# Editing a nanobody against a RelE/ParE family toxin

The starting design was a nanobody modelled against helices and an N-terminal strand of a type II toxin-antitoxin system RelE/ParE family toxin from Spirochaetales.

Target: MKILWSKDASDDLIEIISFIAERSGKKMARGIYFRIKEKVESVREFPATGRVVPELTSIGITEIHELIEPPWRIFYRIYQNEVRILAVIDGRRNIEEILYRKVIDGKLT

Starting nanobody: EVQLVESGGGLVRAGGSLRLSCAASLRLSEIPLLEMGWFRQDPGKEREFVAAIHWRLGFPSYPDSVKGRFTISKDNARNAVYLQMNNLKPEDTAVYYCAVWHGGDPYRGDAAYWGQGTQVTVSS

Predicted complex (target, then binder):
Amino acid sequence: MKILWSKDASDDLIEIISFIAERSGKKMARGIYFRIKEKVESVREFPATGRVVPELTSIGITEIHELIEPPWRIFYRIYQNEVRILAVIDGRRNIEEILYRKVIDGKLT
Amino acid sequence: EVQLVESGGGLVRAGGSLRLSCAASLRLSEIPLLEMGWFRQDPGKEREFVAAIHWRLGFPSYPDSVKGRFTISKDNARNAVYLQMNNLKPEDTAVYYCAVWHGGDPYRGDAAYWGQGTQVTVSS
Repeated sequence: MKILWSKDASDDLIEIISFIAERSGKKMARGIYFRIKEKVESVREFPATGRVVPELTSIGITEIHELIEPPWRIFYRIYQNEVRILAVIDGRRNIEEILYRKVIDGKLT
Repeated sequence: EVQLVESGGGLVRAGGSLRLSCAASLRLSEIPLLEMGWFRQDPGKEREFVAAIHWRLGFPSYPDSVKGRFTISKDNARNAVYLQMNNLKPEDTAVYYCAVWHGGDPYRGDAAYWGQGTQVTVSS
């Protein structure tokens, strides 16, 4: 399985890591960066391991899976030859509002 | 397309140093989740990850085999990365390839673009 990061998910990760670097220092930010990358890599062999996103199933979307590296939620979609990382969101934020905006904007494909 | 040009390879005695350079032909900041770095390969073997740096975040990564001896750095203005190789050992002898990738695992060789390679030979 190939793992691809969308532009939006890439921007999410950079924003998260840059914020941590500013507030908690580069050593902490680097550690978290690699923790998230390693969590994502773990689905390469078993992509269906992540649960279907409950906030999205309520509106009929069942194709989006998630992984959790606390406090972050990592959203992805499974295609025939690839896993596409779609978003990385701090789980302490309003996840429903954020995800619904991404659906409206066509960013979860 | 990204074109990658390596330089700085050569012959050096064990314990010596070399500095490899790799320049990219276009602005790297326009490629999402860009990482740039180095792999090496002996003939007939798979490429081995040597070093990577995340372009926007500036985070380097190294395998244990080179950690503490090799240092990767970047130059945004020149769209280039550098690999400072110190305390070289005969087992570091290989063709060193510059690479660019996005979102993949550098340890699996998921590069999107590769350079032509530069030979590093470390004599005992």

Numbering runs sequentially along each chain, without an antibody scheme. Structures and binding effects are computational predictions, not experimental measurements.

In CDR1, Leu33 lay against the target's Trp5, Ser10 and Leu13. CDR2 residues His54, Leu57 and Phe59 covered a largely nonpolar helical surface that included target Ile14, Ile17 and Tyr33. The binder's Glu35, Arg56, Arg108 and Asp110 formed salt bridges with target Lys37, Asp11, Glu41 and Arg44, respectively. Each mutant was built on, and compared with, the best design so far, called the incumbent.

## p.Leu33Lys

The CDR1 edit p.Leu33Lys was disfavored by the calculation. Leucine had rested against target Trp5, Ser10 and Leu13, whereas the lysine mutant could not be placed reliably. A charge was probably ill suited to this mostly nonpolar patch.

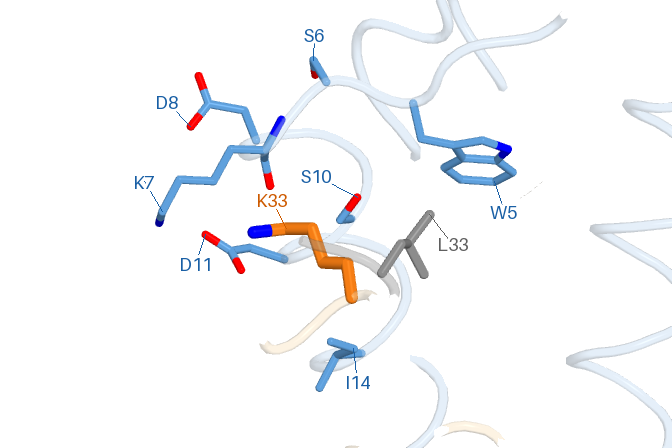
The p.Leu33Lys mutant is laid onto the earlier pose near target Trp5 and Ser10, with the old side chain gray, the new one orange and target residues blue. Only one of the repeated predictions is pictured each time, with dashes for its possible hydrogen bonds; only those that persist from model to model count as bonds in the text.

## p.Pro60Thr

In CDR2, p.Pro60Thr was computed to be strongly favorable and was carried forward. Both residues made a backbone hydrogen bond to target Arg30, so the contacts did not explain the gain. Removing proline's ring may have relaxed the backbone.

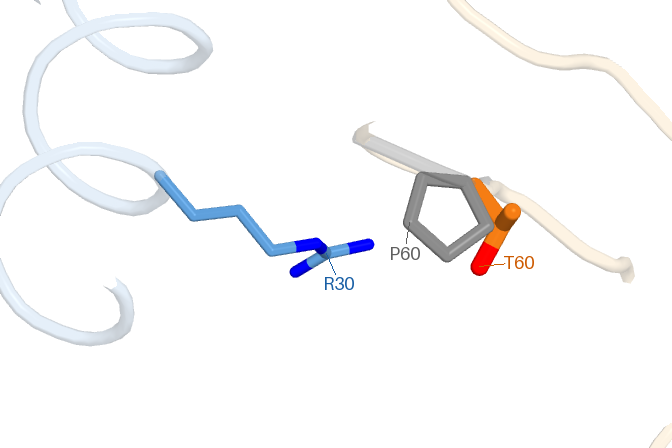
The p.Pro60Thr edit is shown beside target Arg30.

## p.Leu57Tyr, p.Gly103Ile and p.Asp110Thr

Together, p.Leu57Tyr, p.Gly103Ile and p.Asp110Thr were computed to be unfavorable. Tyr57 hydrogen-bonded to target Ser18 and the Ile14 backbone but lost leucine's contact with Tyr33. In CDR3, Ile103 traded a backbone hydrogen bond to target Trp5 for packing, and Thr110 gave up bonds to Arg44 and the Ile3 backbone. The binder's Arg108 also lost its salt bridge, leaving several possible causes.

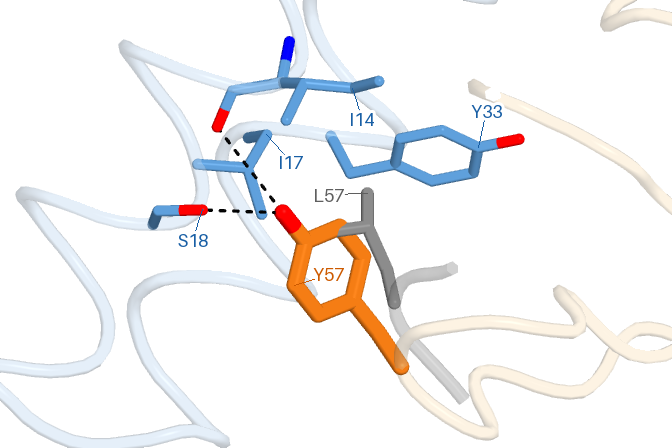
The p.Leu57Tyr edit is shown with target Ile14, Ile17, Ser18 and Tyr33.

## p.Phe59Ile, p.His102Asn and p.Asp105Gly

The calculation strongly favored the mutant combining p.Phe59Ile, p.His102Asn and p.Asp105Gly, which became the incumbent. Ile59 covered less than phenylalanine but kept target Arg30, Tyr33 and Phe34. Asn102, like histidine, only grazed the target's strand, and Gly105 removed an acid from beside target Glu41. The binder's Arg56 regained its bridge to Asp11. Relief of repulsion may have helped, although no edit was isolated.

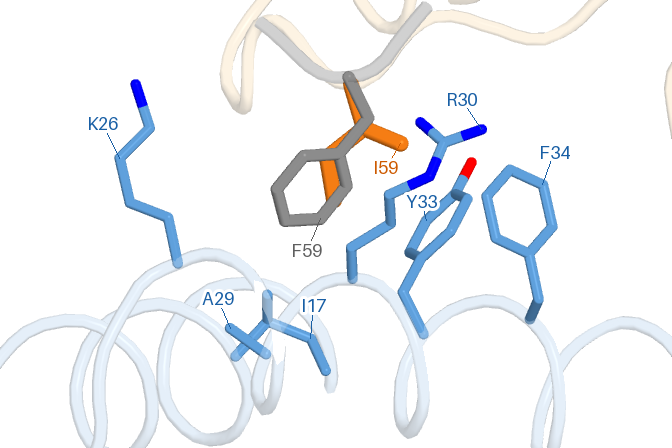
The p.Phe59Ile edit is shown with target Ile17, Arg30, Tyr33 and Phe34.

## p.Ile59Phe, p.Pro106Tyr and p.Tyr107Arg

A mutant bearing p.Ile59Phe, p.Pro106Tyr and p.Tyr107Arg was disfavored. Phe59 again reached target Ile17 and Ala29. At previously unengaged CDR3 positions, Tyr106 brushed target Phe34 and Lys37, while Arg107 paired with Glu41 but approached the like-charged Arg44. More contact did not bring a better prediction.

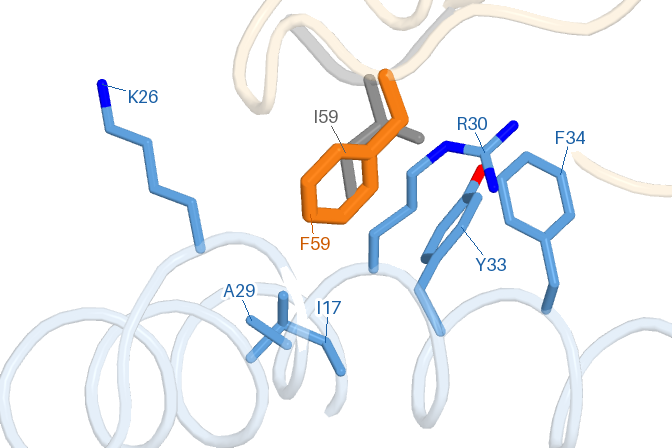
The p.Ile59Phe edit is shown with target Ile17, Ala29, Arg30, Tyr33 and Phe34.

## p.Ile59Tyr

On its own, p.Ile59Tyr was computed to be unfavorable. Tyrosine kept isoleucine's partners, reached target Ile17 and hydrogen-bonded to the Arg30 backbone, but the binder's Ser61 lost contact with Phe34. An aromatic ring may have been too bulky for the loop to settle well.

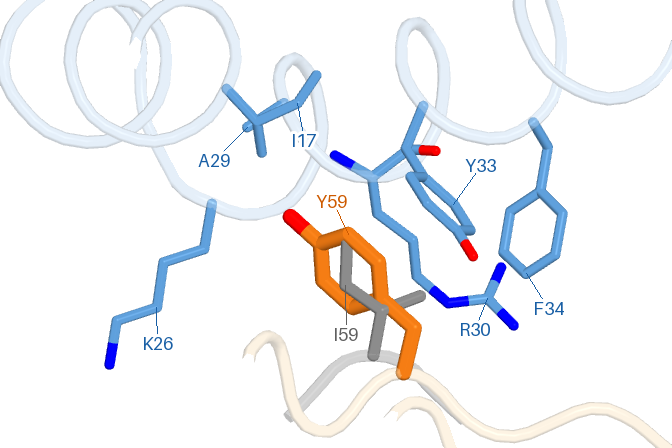
The p.Ile59Tyr edit is shown with target Ile17, Arg30, Tyr33 and Phe34.

## p.Ile59Phe, p.Gly109Glu and p.Ala112Leu

The combination of p.Ile59Phe, p.Gly109Glu and p.Ala112Leu was disfavored by the calculation. Phe59 gained target Ile17 and Ala29 but lost Phe34. In CDR3, position 109 still had no persistent partner, and Leu112 only skimmed target Leu4. The ring was a plausible cause, though effects within CDR3 could not be excluded.

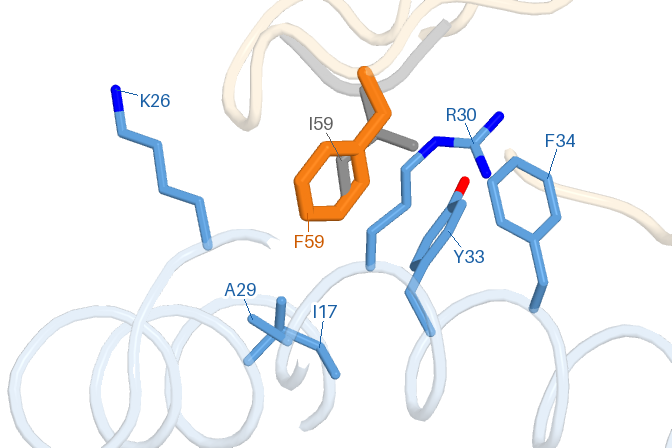
The p.Ile59Phe edit is shown among target Ile17, Ala29, Arg30 and Phe34.

## p.Thr60Asn

The edit p.Thr60Asn was computed to be about neutral, so threonine stayed. Asparagine kept the backbone hydrogen bond to target Arg30 and added a further bond to it, while the binder's Leu33 lost contact with Leu13. Either small polar residue seemed adequate.

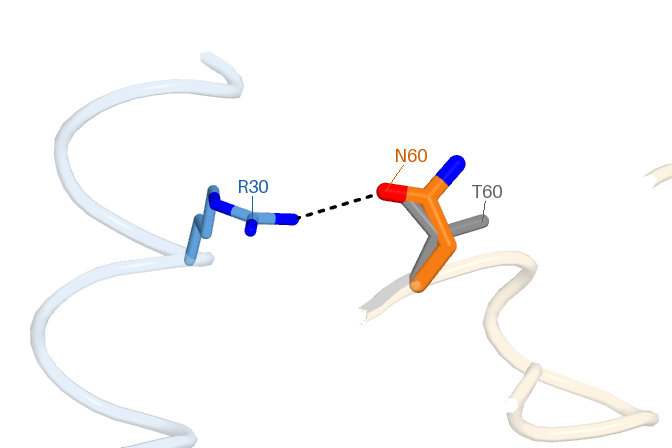
The p.Thr60Asn edit is shown beside target Arg30.

## p.Glu30Asp, p.Ile59Phe and p.Tyr107Arg

The calculation disfavored p.Glu30Asp, p.Ile59Phe and p.Tyr107Arg together. Neither acid at CDR1 position 30 engaged the target consistently. Phe59 spread onto target Ile17 and Ala29, and Arg107 again bridged to Glu41 close to Arg44. Every mutant restoring Phe59 had now fallen behind, suggesting a preference for isoleucine, though other edits always accompanied it.

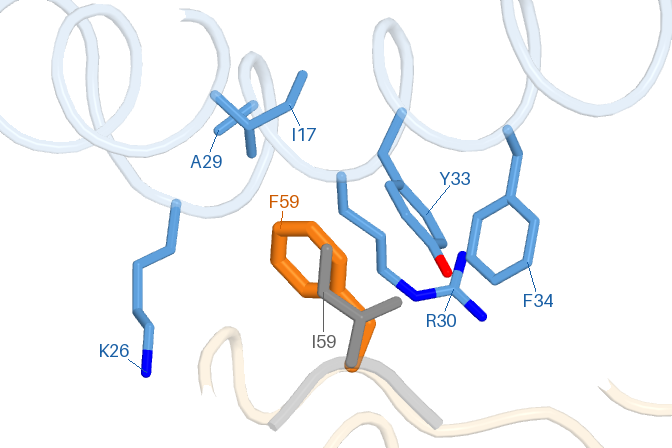
The p.Ile59Phe edit is shown against target Ile17, Ala29, Tyr33 and Phe34.

## p.His54Asn

The CDR2 edit p.His54Asn was favored by the calculation and entered the incumbent. Histidine had touched target Ile14 and Tyr33. Asparagine left Ile14 but stayed against Tyr33 and hydrogen-bonded to it, suggesting that a compact amide suited this partly polar aromatic residue.

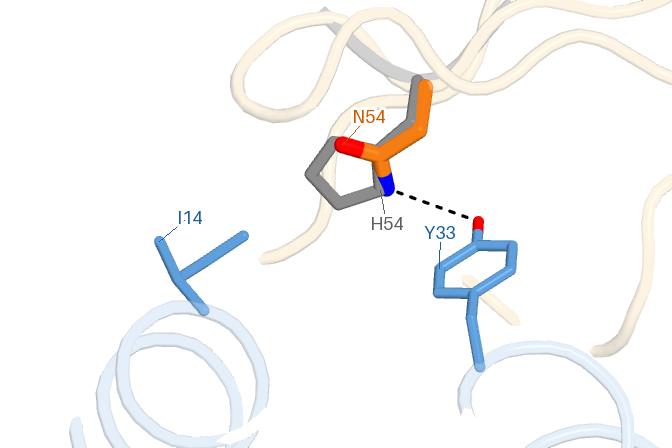
The p.His54Asn edit is shown with target Ile14 and Tyr33.

## p.Leu57Tyr

Introduced alone, p.Leu57Tyr was computed to be strongly unfavorable. Leucine had nestled among target Ile14, Ile17 and Tyr33, but the mutant had no dependable pose. Tyrosine's size or hydroxyl probably suited this nonpolar site poorly.

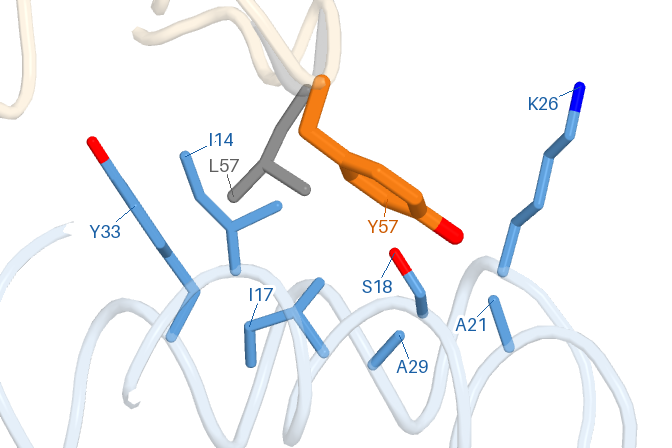
The p.Leu57Tyr edit is shown with target Ile14, Ile17, Ser18 and Tyr33.

## p.Leu57Gln

The calculation strongly disfavored p.Leu57Gln. Once more, leucine's packing gave way to an uncertain placement. Because glutamine is near leucine in size, bulk alone was an unlikely explanation; the site appeared to need nonpolar character too.

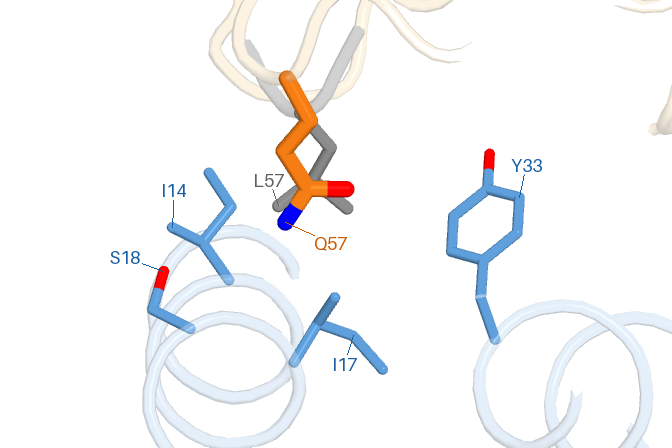
The p.Leu57Gln edit is shown with target Ile14, Ile17 and Tyr33.

## p.Leu33Phe

With p.Leu33Phe, the calculation was essentially indifferent, and leucine was retained. Phenylalanine covered the same target residues, Trp5, Ser10 and Leu13, although the backbone hydrogen bond to Ser10 and the contact of binder Pro32 with Ser6 disappeared. This patch apparently had room for a larger hydrophobic group.

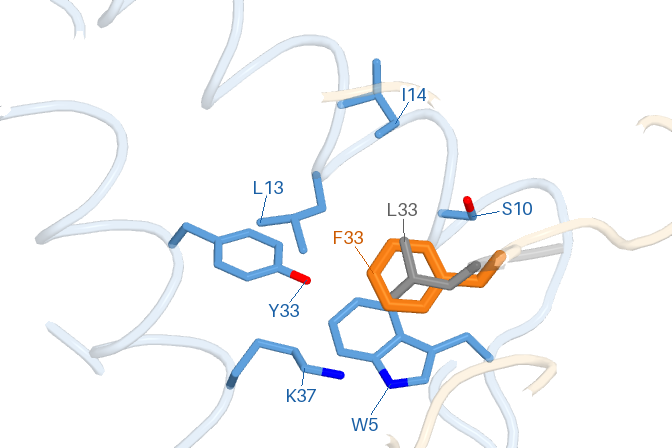
The p.Leu33Phe edit is shown with target Trp5, Ser10 and Leu13.

## p.Leu33Thr, p.Arg56Tyr and p.Arg108Asn

The set p.Leu33Thr, p.Arg56Tyr and p.Arg108Asn was computed to be strongly unfavorable. The nanobody adopted a different pose. Thr33 left target Trp5 and Ser10 for Ile14 and Ile17, Tyr56 met Lys26 instead of bridging to Asp11, and Asn108 bonded to Ser10 instead of Arg44. Changing several anchors at once probably undermined the original arrangement.

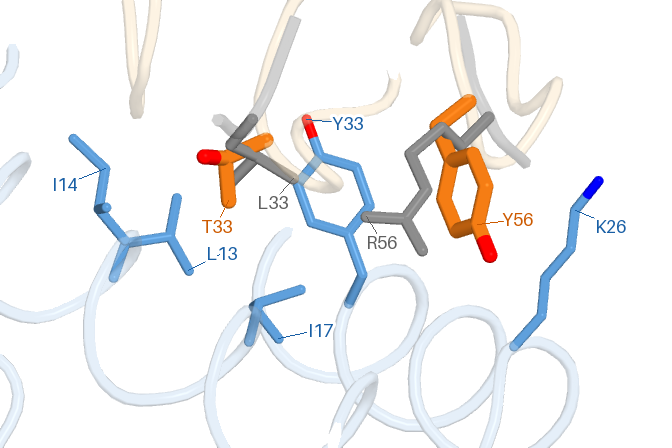
The p.Leu33Thr and p.Arg56Tyr edits are shown with target Leu13, Ile14, Ile17 and Lys26, with the old binder laid onto the new pose.

## p.Leu33Met, p.Gly105Thr and p.Tyr107Thr

The mutant with p.Leu33Met, p.Gly105Thr and p.Tyr107Thr was favored, and all three edits were kept. Met33 preserved the packing against target Trp5, Ser10 and Leu13, without the backbone bond to Ser10. Thr105 hydrogen-bonded to target Glu41, which glycine had only brushed, and position 107 remained unengaged. The binder's Arg108 also bridged to Glu41. Better pairing with that acid may have contributed, but the credit could not be divided.

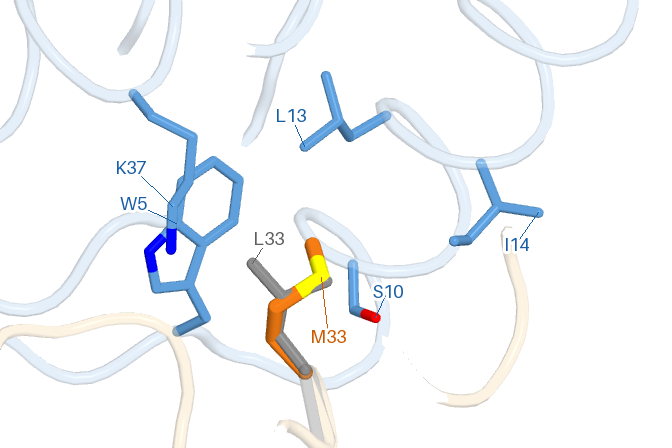
The p.Leu33Met edit is shown with target Trp5, Ser10 and Leu13.

## p.Arg108Lys

In CDR3, p.Arg108Lys was computed to make little difference and was not adopted. Lysine kept the salt bridge to target Glu41 and still lay against Arg44, without the close approach of like charges. Either basic side chain seemed to serve.

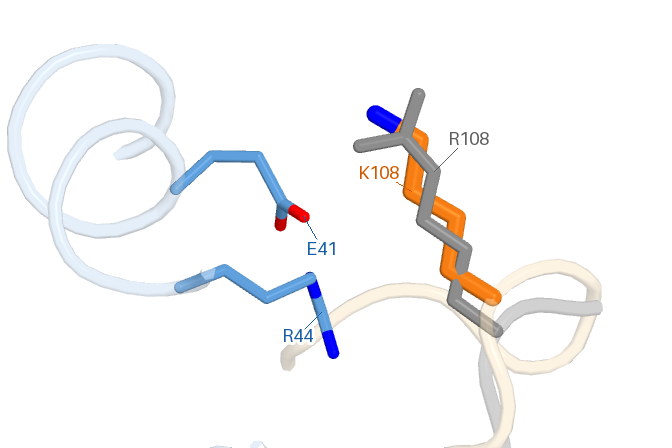
The p.Arg108Lys edit is shown with target Glu41 and Arg44.

## p.Arg56Leu

The CDR2 edit p.Arg56Leu was disfavored by the calculation. Leucine preserved contact with target Ile14 but could not form arginine's salt bridge to Asp11. That loss probably outweighed a new contact between binder Asn102 and target Leu4.

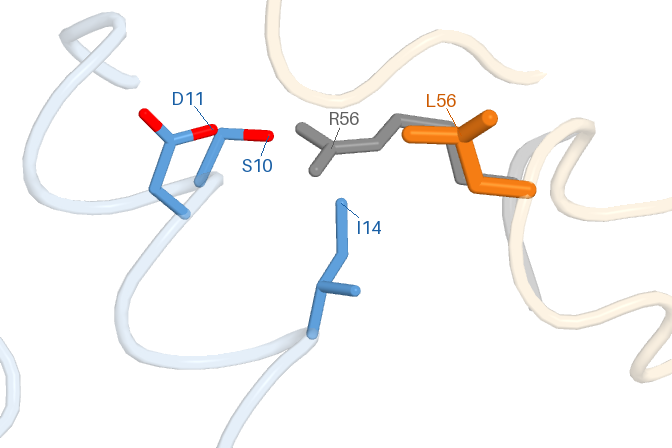
The p.Arg56Leu edit is shown with target Asp11 and Ile14.

## p.Leu57Phe, p.Thr60Ile and p.Gly104Lys

Combining p.Leu57Phe, p.Thr60Ile and p.Gly104Lys was computed to be strongly unfavorable. Phe57 exchanged target Ile17 for Leu13, Ile60 kept the backbone bond to Arg30, and Lys104 made a backbone bond to Glu41 where glycine had had only glancing contacts. Binder Pro32 and Met33 lost their hold on target Ser10, and Ser61 left Phe34. Crowding at position 57 would fit the earlier results, but was not isolated.

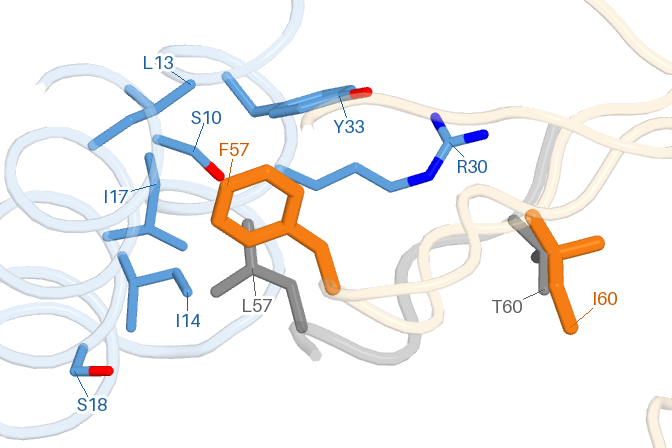
The p.Leu57Phe and p.Thr60Ile edits are shown with target Leu13, Ile14, Ile17, Arg30 and Tyr33.

## p.Gly104Pro

The calculation disfavored the CDR3 edit p.Gly104Pro. Proline pressed against target Trp5 and Lys37, where glycine had lightly touched Ile3 and Lys37. However, binder Gly103 lost its backbone bond to Lys37, and Thr105 and Arg108 both lost their bonds to Glu41. The rigid ring probably distorted the loop.

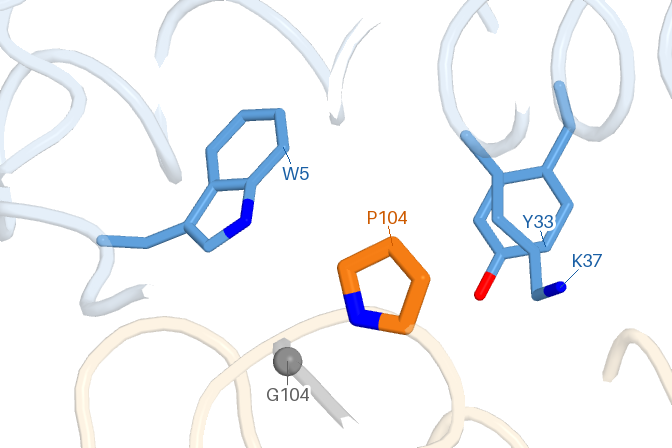
The p.Gly104Pro edit is shown with target Trp5, Tyr33 and Lys37, with the old binder laid onto the new pose.

## The resulting design

The best design overall was the incumbent established by p.Leu33Met, p.Gly105Thr and p.Tyr107Thr. It also carried p.His54Asn, p.Phe59Ile, p.Pro60Thr and p.His102Asn. The calculation strongly favored it over the start and modelled its interface with confidence.

Final nanobody: EVQLVESGGGLVRAGGSLRLSCAASLRLSEIPMLEMGWFRQDPGKEREFVAAINWRLGITSYPDSVKGRFTISKDNARNAVYLQMNNLKPEDTAVYYCAVWNGGTPTRGDAAYWGQGTQVTVSS

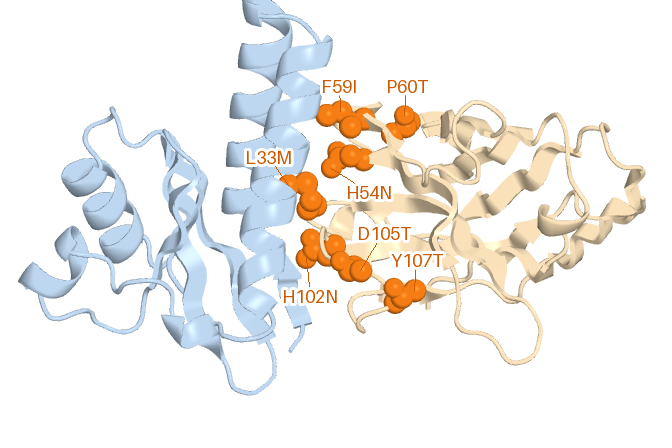
The whole final complex is shown with the target pale blue, the binder pale orange and side chains that differ from the start as orange spheres.

## What the target asks of a binder

The predictions favored well-fitted nonpolar side chains at the core. Binder position 57 needed leucine against target Ile14, Ile17 and Tyr33, and designs with isoleucine at 59, against Arg30, Tyr33 and Phe34, outdid those with aromatics. Position 33 accepted leucine, phenylalanine or methionine over target Trp5 and Leu13.

Around that core, the predictions favored asparagine at 54 for target Tyr33, threonine or asparagine at 60 for Arg30, and arginine at 56 for Asp11. Target Glu41 was well served by threonine at 105 with arginine or lysine at 108. The binder's Glu35 and Asp110 paired with Lys37 and Arg44, and Asn102 bonded to the Trp5 backbone, though none was tested alone.

The calculations argued against lysine at 33, polar or aromatic residues at 57, rings at 59, loss of the charge at 56, and proline at 60 or 104. Added contacts were often computed to be unfavorable overall when they came at the expense of existing ones.